# Reading an antibody interface on a Gamasina thioredoxin domain-containing protein

The target is a thioredoxin domain-containing protein from Gamasina, possibly a single domain of it: MPMFRTCFFSAISAFRRSVNAPTPLNSYRNVSVTAWRADMFTIQDENDFKEKVLKSDKPVVVNFKATWCGPCKLLTPRLEKIMDSRNSSMHFAKVDIDDNAELAMEFSIDAVPAILTFKGGKLVDKVIGSKDDDQLIALVDKLK

The starting binder is an antibody Fv: VH: EVQLQESGAELMKPGASVKISCKATGYTVTDFFMEWIKQRPGHSLEWIGEINPELGRTYYNEKVKGKVTFTADASSNTAYMQLSSLTSEDSAVYYCARGGSGFDYWGQGTTLTVSS VL: DIELTQSPATLSVTPGDSVSLSCRASQSVSDSLHWYQQKSHESPRLLIKYVSQSLSGIPSRFSGSGSGTDFTLSINSVETEDFGVYFCQQRRSQPDTFGGGTKLDIK

Here is the predicted structure of the unmutated complex.
């Protein structure tokens, strides 16, 4: 029996948190010096999303998540593993909704984890909540 | 093959308006952003802005706010840039470019001359 | 606006020489740095996207490196077809900006 759950939040609440917190609690987002990967990246802002997801010449799988989201901590590594074997044909982008409240609002992300898939700059699928590996693989391979 | 064909050179008087076209062939114009770039003699390339033709959403360099308007027409597969209230500072070559992961295809350029 | 400073402004070389062209950003542009070539009377041509990713059909003698604020375009064994002006571009922050260019001239 898979242990899947969804962390719900209001897009308005996420927006108010962003507005009312002049800096995130950890303004030094993950200071990892991991080498930049062209196939897997964290979205820094709306312009970064436009350039790396909407303008991408390859399909992009986008994982919306948050540091306070327990199920996100389980899903993201599994999705990374699935995407690593497909890194020559598609990209994997991660979006922290607390750093990107505007993107969460634009795509009506009212709960995390969420996965959005893009091809040719167009949204193909949007799924909310954790999925098992078979569901994730089917979602990703639809972009082929 | 992808090609972007711009409208021909323009000679204009100060205060006039001009509309430069950029016709795409070899791909559907609504599948990519269209970028617009100005190049004056003796100056660097200057990004004017872009349009997402599918949504009609536009992004302008603040330096050209109120001067420039982007549009696109899916039925003719053509993007447009209109410049208004022309001055001699608008004399330049204007490029359209396809806005994928980089500007991978460029129009041939439209030379605009504004005589004072 | 993020300013890109290219150096040198002009580089005179003999075919067969290897050269490095510099682009420095006024603040970090992460990896959102692209390189274009513009030959006389032609439109710019995309050579390298995202610092080091070569486009299909670009000769292997062109390579890019760098990160953050300091970037380099390298041309190993310049050929006569390589003369022209080279521009860097950042797309990290709007407005997109270009460097002033480096002119690669025959000596």
């Amino acid at each position: 029996m898979p242990m899947f759950r969804t962390c719900f939040f209001s897009a308005i609440s996420a927006f108010r948190r962003s507005v009312n917190a002049p800096t995130p609690l950890n303004s030094y987002r993950n200071v990892s010096v991991t080498a930049w990967r062209a196939d897997m990246f964290t979205i820094q802002d709306e312009n970064d999303f436009k350039e790396k997801v909407l303008k991408s010449d390859k399909p992009v799988v986008v994982n919306f998540k948050a540091t306070w989201c327990g199920p996100c901590k389980l899903l993201t590594p599994r999705l990374e593993k699935i995407m690593d074997s497909r890194n020559s044909s598609m990209h994997f982008a991660k979006v922290d909704i607390d750093d990107n409240a505007e993107l969460a609002m634009e795509f009506s992300i009212d709960a995390v984890p969420a996965i959005l898939t893009f091809k040719g700059g167009k949204l193909v699928d949007k799924v909310i909540g954790s999925k098992d590996d078979d569901q994730l693989i089917a979602l990703v391979d639809k972009l082929k | 093959e992808v090609q972007l064909q711009e409208s021909g050179a323009e000679l204009m008087k100060p205060g006039a308006s001009v509309k430069i076209s950029c016709k795409a062939t070899g791909y559907t114009v609504t599948d990519f952003f269209m970028e617009w770039i100005k190049q004056r003699p003796g100056h660097s390339l200057e990004w004017i802005g872009e349009i997402n033709p599918e949504l009609g959403r536009t992004y302008y360099n603040e330096k050209v706010k109120g001067k420039v308007t982007f549009t696109a027409d899916a039925s003719s597969n053509t993007a447009y840039m209109q410049l208004s209230s022309l001055t001699s500072e608008d004399s330049a070559v204007y490029y359209c470019a396809r806005g994928g992961s980089g500007f991978d295809y460029w129009g041939q350029g439209t030379t605009l001359t504004v005589s004072s | 606006d993020i300013e890109l400073t290219q150096s040198p402004a002009t580089l005179s070389v003999t075919p067969g020489d290897s050269v490095s062209l510099s682009c420095r950003a006024s603040q970090s542009v992460s990896d959102s740095l692209h390189w274009y070539q513009q030959k006389s009377h032609e439109s710019p041509r995309l050579l390298i996207k995202y610092v080091s990713q070569s486009l299909s059909g670009i000769p292997s003698r062109f390579s890019g490196s760098g990160s953050g604020t300091d970037f380099t375009l390298s041309i190993n064994s310049v050929e006569t077809e390589d003369f022209g002006v080279y521009f860097c571009q950042q797309r990290r922050s709007q407005p997109d900006t270009f460097g002033g260019g480096t002119k690669l001239d025959i000596k």

The site centers on a charged helical stretch that includes Asn47, Lys50, Glu51, Lys52, Leu54 and Lys55. Around it lie helical Ala38 and Glu106, strand residues Phe41, His91 and Lys122, and loop residues such as Gln44, Asp45, Ser56, Gly120 and Gly121.

Every structure and effect here is computed by a predictive model, not measured. Numbering runs sequentially along each chain. Binder residues are marked VH or VL, and unmarked residues belong to the target. Each candidate is compared with the current lead, initially the starting Fv.

## 1. VL Q53T

VL Gln53, in CDR-L2, only grazes Ala38. Does Q53T make the binder stick better to the target?

Prediction: No, binding is much worse, and the mutation is dropped. The model finds no reliable pose. Threonine's branching might disturb the loop, but such a faint original contact does not explain the loss.

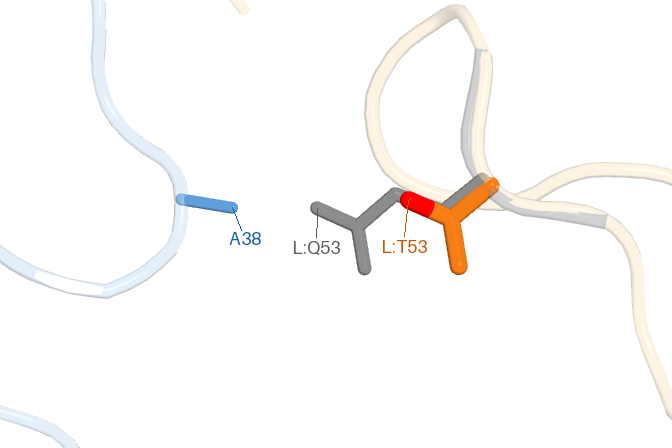
VL Q53T near Ala38, overlaid on the earlier pose, with the old side chain gray, the new one orange and target residues blue. Dashes in these pictures mark polar contacts in a single prediction; only those that persist from model to model count as bonds in the text.

## 2. VL R92H

VL Arg92, in CDR-L3, packs against and hydrogen-bonds to Gln44, forms a salt bridge with Asp45, and bonds through its backbone to Asn47. Does R92H cost anything in binding?

Prediction: Yes, a great deal, so VL Arg92 stays. No convincing complex forms. Histidine is shorter and mostly neutral, and probably cannot serve both Gln44 and Asp45.

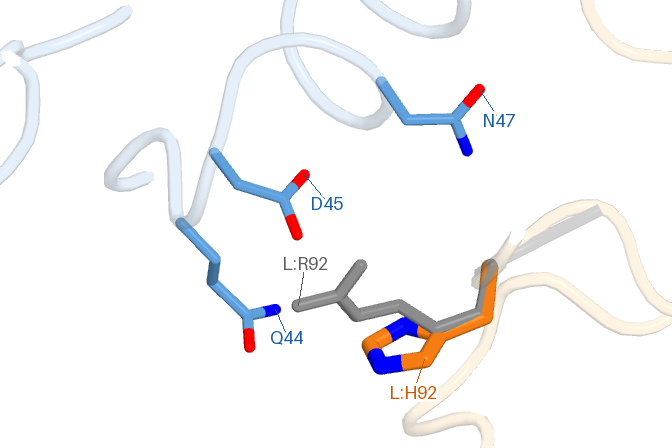
VL R92H overlaid on the earlier pose, with Gln44, Asp45 and Asn47.

## 3. VH S101H and VL D31Y/R91H

VH Ser101, in CDR-H3, hydrogen-bonds to Asp57 and the Lys55 backbone. VL Asp31, in CDR-L1, pairs with Lys52. VL Arg91, in CDR-L3, packs and forms a salt bridge with Glu51 and bonds through its backbone to Asn47, but sits near like-charged Lys55. Do these mutations strengthen or weaken the complex?

Prediction: They weaken it greatly and are discarded. The pose becomes uncertain. Fitting rings into this polar network while giving up salt bridges may be too disruptive, though no single mutation can be blamed.

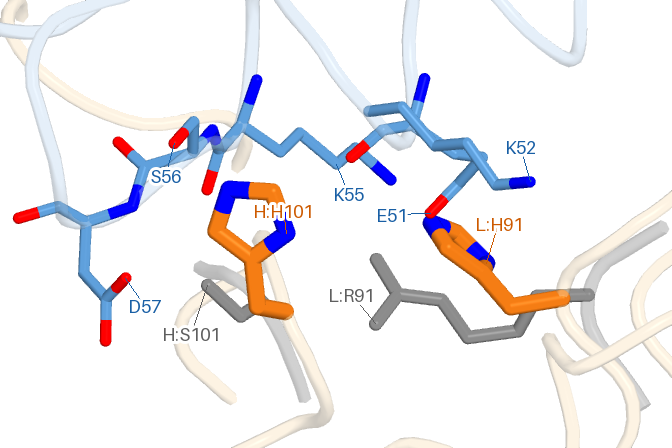
VH S101H and VL R91H overlaid on the earlier pose, with Glu51, Lys52, Lys55, Ser56 and Asp57.

## 4. VH G100S

VH Gly100, in CDR-H3, lightly brushes Lys55. Does G100S improve the binder's grip?

Prediction: No, binding worsens, and glycine stays. Serine skims Lys55 and Asp57 without forming a steady bond. The loop may need glycine's small size or backbone freedom.

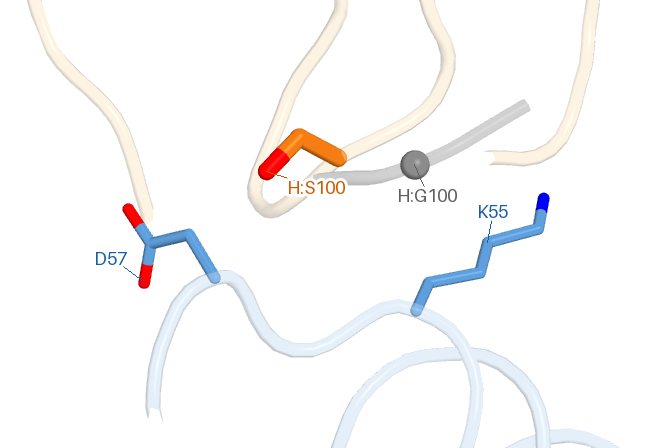
VH G100S beside Lys55 and Asp57.

## 5. VH Y59Q

VH Tyr59, in CDR-H2, packs against Lys50. Is any binding sacrificed with Y59Q?

Prediction: Yes, the loss is large, and tyrosine is retained. The model cannot place this candidate with confidence. An aromatic ring offers a broad surface for lysine's hydrocarbon stem, which flexible glutamine probably cannot match.

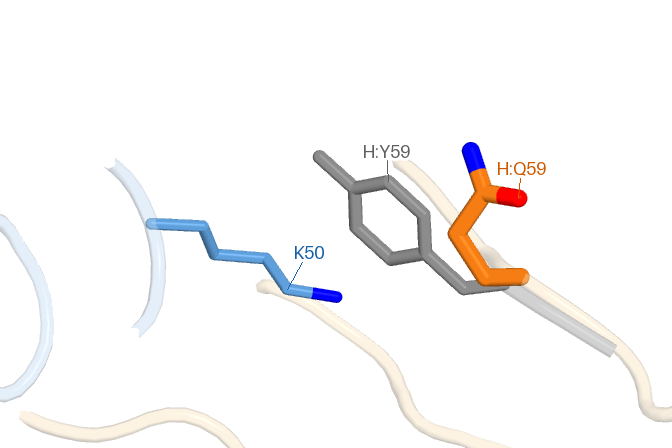
VH Y59Q overlaid on the earlier pose, with Lys50.

## 6. VH D31L/E54Y and VL K49A

VH Asp31 in CDR-H1 and VH Glu54 in CDR-H2 both form salt bridges with Lys122, and the glutamate also packs against it. Framework residue VL Lys49 pairs with Asp57. Is the complex stronger or weaker with these mutations?

Prediction: Far weaker, so the current lead stands. No dependable pose emerges. Stripping Lys122 of both acidic partners is a plausible cause, but the individual effects cannot be separated.

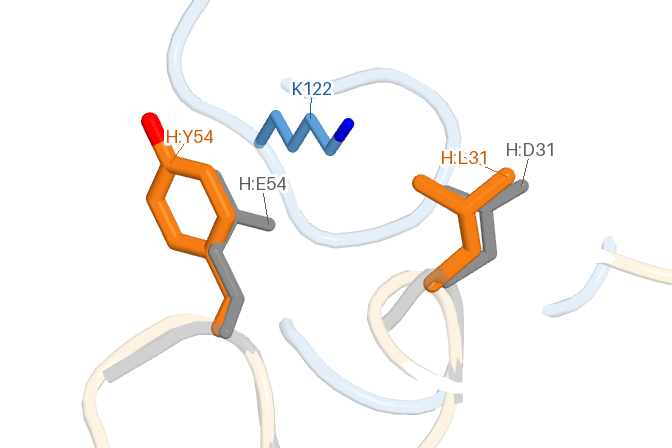
VH D31L/E54Y overlaid on the earlier pose, with Lys122.

## 7. VH G100R and VL S93M

VH Gly100 just reaches Lys55, and VL Ser93, in CDR-L3, just reaches Asn47. Do the longer side chains help the binder stick?

Prediction: No, binding is much poorer, and neither is kept. The docking is unreliable. Since serine already hurts at VH position 100, a bulky positive residue near Lys55 is suspect, though the methionine may contribute.

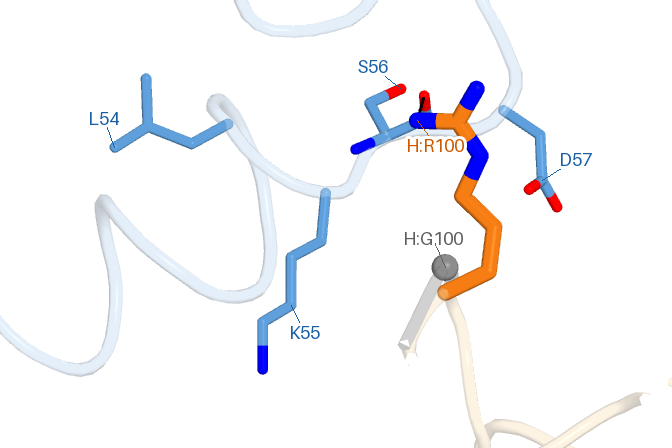
VH G100R with Leu54, Lys55, Ser56 and Asp57.

## 8. VL R91Q/R92Q

VL Arg91 and VL Arg92 form salt bridges with Glu51 and Asp45 respectively, and both bond to Asn47 through the backbone. Does R91Q/R92Q carry a cost in binding?

Prediction: Yes, a heavy one, and the pair is rejected. The model settles on no trustworthy arrangement. Given candidate 2, losing VL Arg92 could be enough, so this says little about VL position 91.

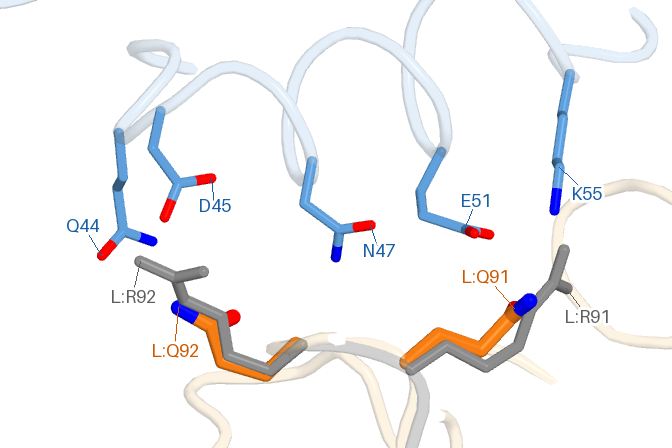
VL R91Q/R92Q overlaid on the earlier pose, with Gln44, Asp45, Asn47, Glu51 and Lys55.

## 9. VL R91S

VL Arg91 lies between attractive Glu51 and repulsive Lys55. Does R91S alone strengthen or weaken the complex?

Prediction: It strengthens it, and this candidate becomes the current lead. Serine keeps the backbone bond to Asn47 and the packing on Glu51. The salt bridge goes, but so does the positive charge near Lys55. Relief from repulsion or crowding probably outweighs the lost pairing. The earlier histidine and glutamine are larger, and both came with other mutations.

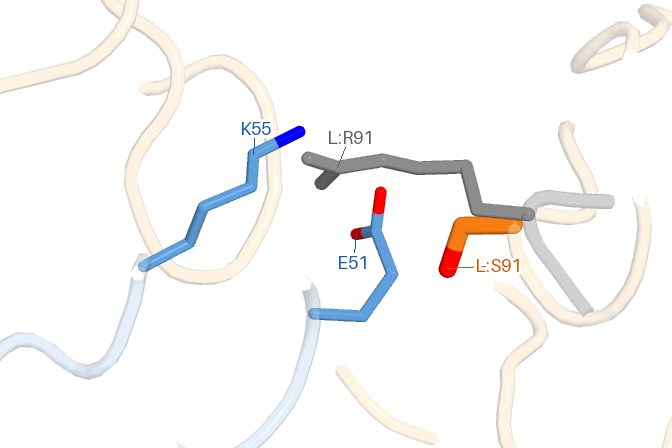
VL R91S beside Glu51 and Lys55.

## 10. VL S30F

VL Ser30, in CDR-L1, makes only glancing contact with Gln44. Does S30F give tighter binding?

Prediction: No, binding declines, and serine stays. Phenylalanine finds no lasting partner. Meanwhile VL Tyr50 stops packing on Lys52, and VL Arg92 loses its hydrogen bond to Gln44. The ring seems to unsettle its neighbors while adding nothing itself.

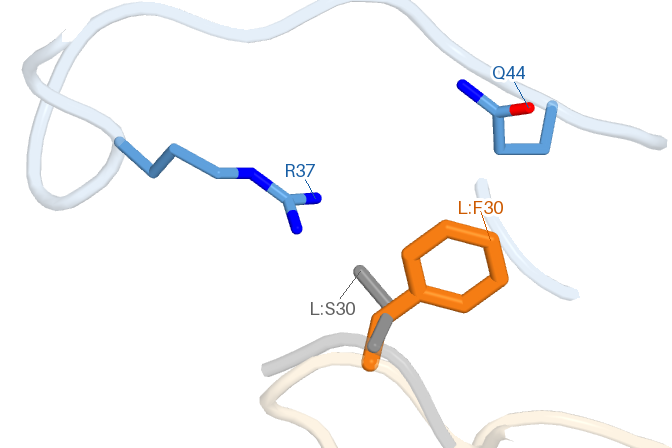
VL S30F with Arg37 and Gln44.

## 11. VH R57L/S101T

VH Arg57, in CDR-H2, forms a salt bridge with Glu106, while VH Ser101 shares a backbone-to-backbone hydrogen bond with Lys55. Does R57L/S101T cost any binding?

Prediction: Yes, binding falls sharply, and the current lead is unchanged. Leucine makes no stable contact, and threonine merely brushes Lys55, Ser56 and Asp57. VL Arg92 also stops packing on Gln44. Giving up both polar anchors without replacement likely explains the drop.

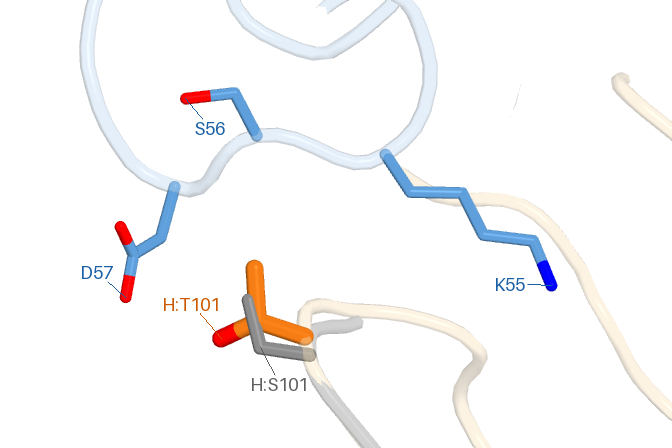
VH S101T with Lys55, Ser56 and Asp57, the old binder overlaid on the new pose.

## 12. VH N52Y/S101W

VH Asn52, in CDR-H2, has no consistent target contact, and VH Ser101 holds its backbone bond to Lys55. Does N52Y/S101W tighten or loosen the complex?

Prediction: It tightens it, and both mutations enter the current lead. Tryptophan packs against Phe41, Lys52, Lys55, Ser56 and His91, and hydrogen-bonds to the backbones of Glu51 and Lys52. Tyrosine bonds to the Gly121 backbone.

In exchange, VH Glu50 loses packing on Lys50, and VL Lys49 loses its salt bridge with Asp57. Tryptophan's broad ring and hydrogen-bond donor appear well suited to this patch, though the gain belongs to the pair.

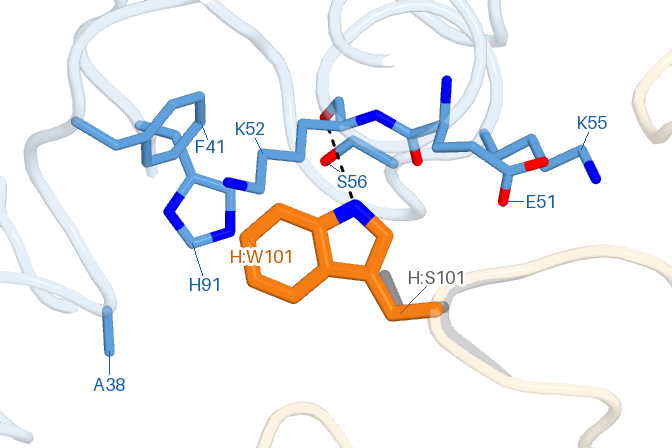
VH S101W with Phe41, Glu51, Lys52, Lys55, Ser56 and His91, the old binder overlaid on the new pose.

## 13. VL Y50D/S52L/Q53L

In CDR-L2, VL Tyr50 packs on Lys52, VL Ser52 has no regular partner, and VL Gln53 grazes Ala38. Do these mutations make the binder hold on better?

Prediction: No, binding is far worse, and all are dropped. No credible pose is found. Aspartate could in principle pair with Lys52, but it sacrifices the ring and brings negative charge near Glu51. The leucines may also matter, since VL position 53 has already proved sensitive.

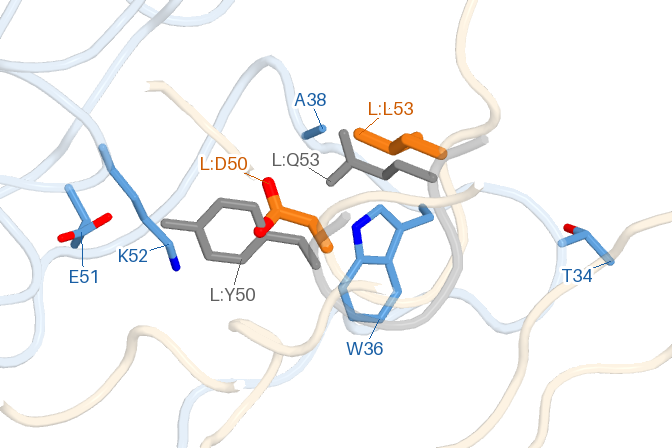
VL Y50D/Q53L with Thr34, Trp36, Ala38, Glu51 and Lys52.

## 14. VH D31S/F32Q and VL D96N

In CDR-H1, VH Asp31 pairs with Lys122 and VH Phe32 packs on Asp57. In CDR-L3, VL Asp96 sits close to like-charged Glu51. Is there a binding penalty for these mutations?

Prediction: No, binding improves, and the current lead takes on all three. Serine only skims Gly120 and Lys122, glutamine has no steady partner, and asparagine lightly touches Glu51. VH Arg57 gains packing on Leu54 and VL Gln94 gains a hydrogen bond to Asn47, while VH Tyr52 loses its bond to Gly121.

Removing the repulsion at Glu51 may drive the gain, but that mutation is not tested alone. Unlike candidate 6, this one leaves VH Glu54 to pair with Lys122.

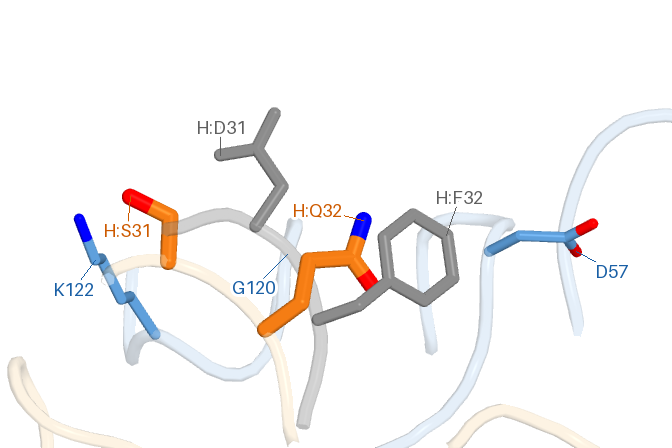
VH D31S/F32Q with Asp57, Gly120 and Lys122.

## 15. VH W101L and VL N96L

VH Trp101 packs across the patch around Phe41 and His91 and bonds to the target backbone, while VL Asn96 just touches Glu51. Do leucines at these positions strengthen or weaken the complex?

Prediction: They weaken it and are not kept. VH Leu101 packs only on Lys55 and Ser56, and VL Leu96 brushes Glu51 and Lys55. VL Ser30 also loses a hydrogen bond to Gln44. Leucine lacks tryptophan's reach and side-chain donor, which probably contributes to the decline.

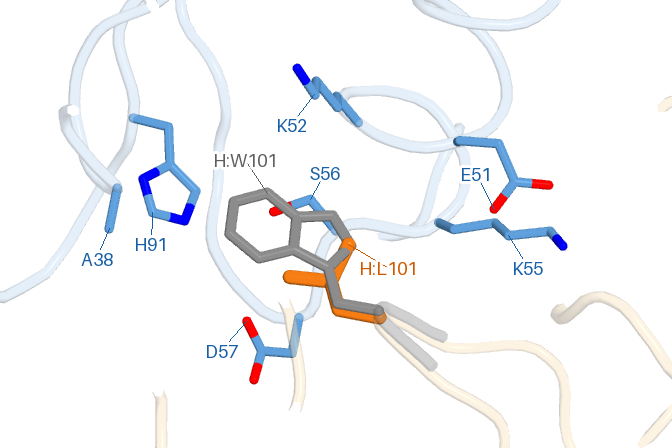
VH W101L with Glu51, Lys52, Lys55, Ser56 and His91.

## 16. VH R57L/W101S

VH Arg57 now packs on Leu54 as well as pairing with Glu106, and VH Trp101 retains its broad packing and hydrogen bonds. Does R57L/W101S make the binder stick better?

Prediction: No, binding weakens, and the current lead stands. Leucine hardly meets Leu54, and serine returns to its backbone bond with Lys55. VL Lys49 regains its salt bridge with Asp57, and VL Tyr50 bonds to the Glu51 backbone. These gains apparently cannot replace what arginine and tryptophan together provide.

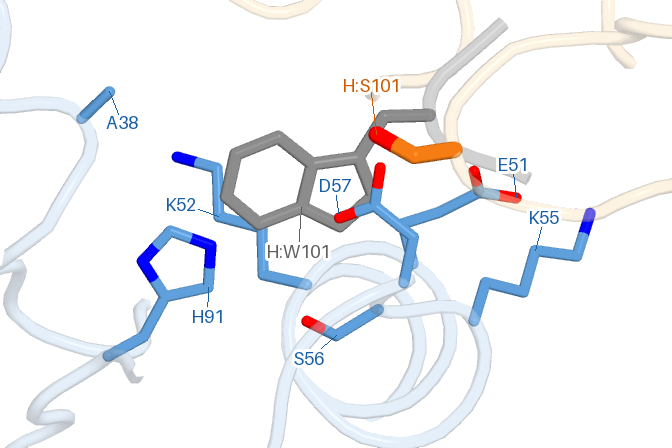
VH W101S with Glu51, Lys52, Lys55, Ser56, Asp57 and His91.

## The resulting design

Candidate 14 is the best overall, carrying VH D31S/F32Q/N52Y/S101W and VL R91S/D96N. It is predicted to bind far better than the starting Fv, with a confidently modelled interface.

Its sequence is: VH: EVQLQESGAELMKPGASVKISCKATGYTVTSQFMEWIKQRPGHSLEWIGEIYPELGRTYYNEKVKGKVTFTADASSNTAYMQLSSLTSEDSAVYYCARGGWGFDYWGQGTTLTVSS VL: DIELTQSPATLSVTPGDSVSLSCRASQSVSDSLHWYQQKSHESPRLLIKYVSQSLSGIPSRFSGSGSGTDFTLSINSVETEDFGVYFCQQSRSQPNTFGGGTKLDIK

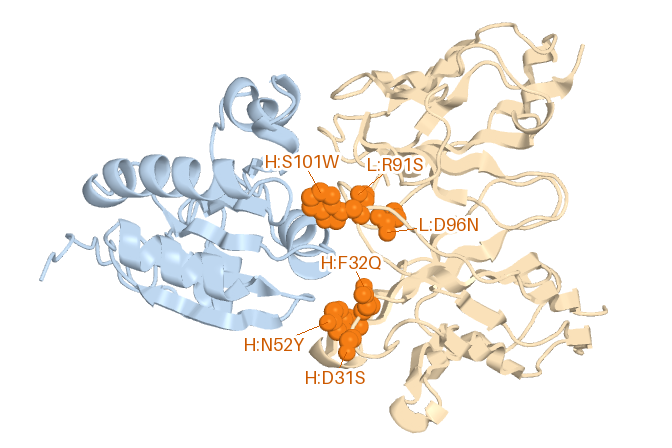
The final complex, with the target pale blue, the binder pale orange and side chains that differ from the start as orange spheres.

## What this target wants

The predictions favor meeting the target's lysines with both rings and acids. VH Phe33, VH Tyr59 and VL Tyr50 pack on Lys50, Lys52 and Lys55, while VH Glu35, VH Glu50 and VL Asp31 supply salt bridges. VH Glu54 pairs with Lys122. Of these, only VH Tyr59 is tested alone.

They also favor tryptophan at VH position 101, reaching Phe41 and His91, and arginines at VL position 92 for Gln44 and Asp45 and at VH position 57 for Leu54 and Glu106. Hydrogen bonds complete the final model, linking VH Tyr52 to the Gly120 backbone, VL Ser30 to Gln44 and VL Gln94 to Asn47.

Near Glu51 and Lys55, where either charge meets a like neighbor, the preferred designs carry small neutral polar residues at VL positions 91 and 96. The predictions argue against enlarging VH Gly100, putting a bulky ring at VL position 30, or assuming that a lightly contacting residue such as VL Gln53 is free to change.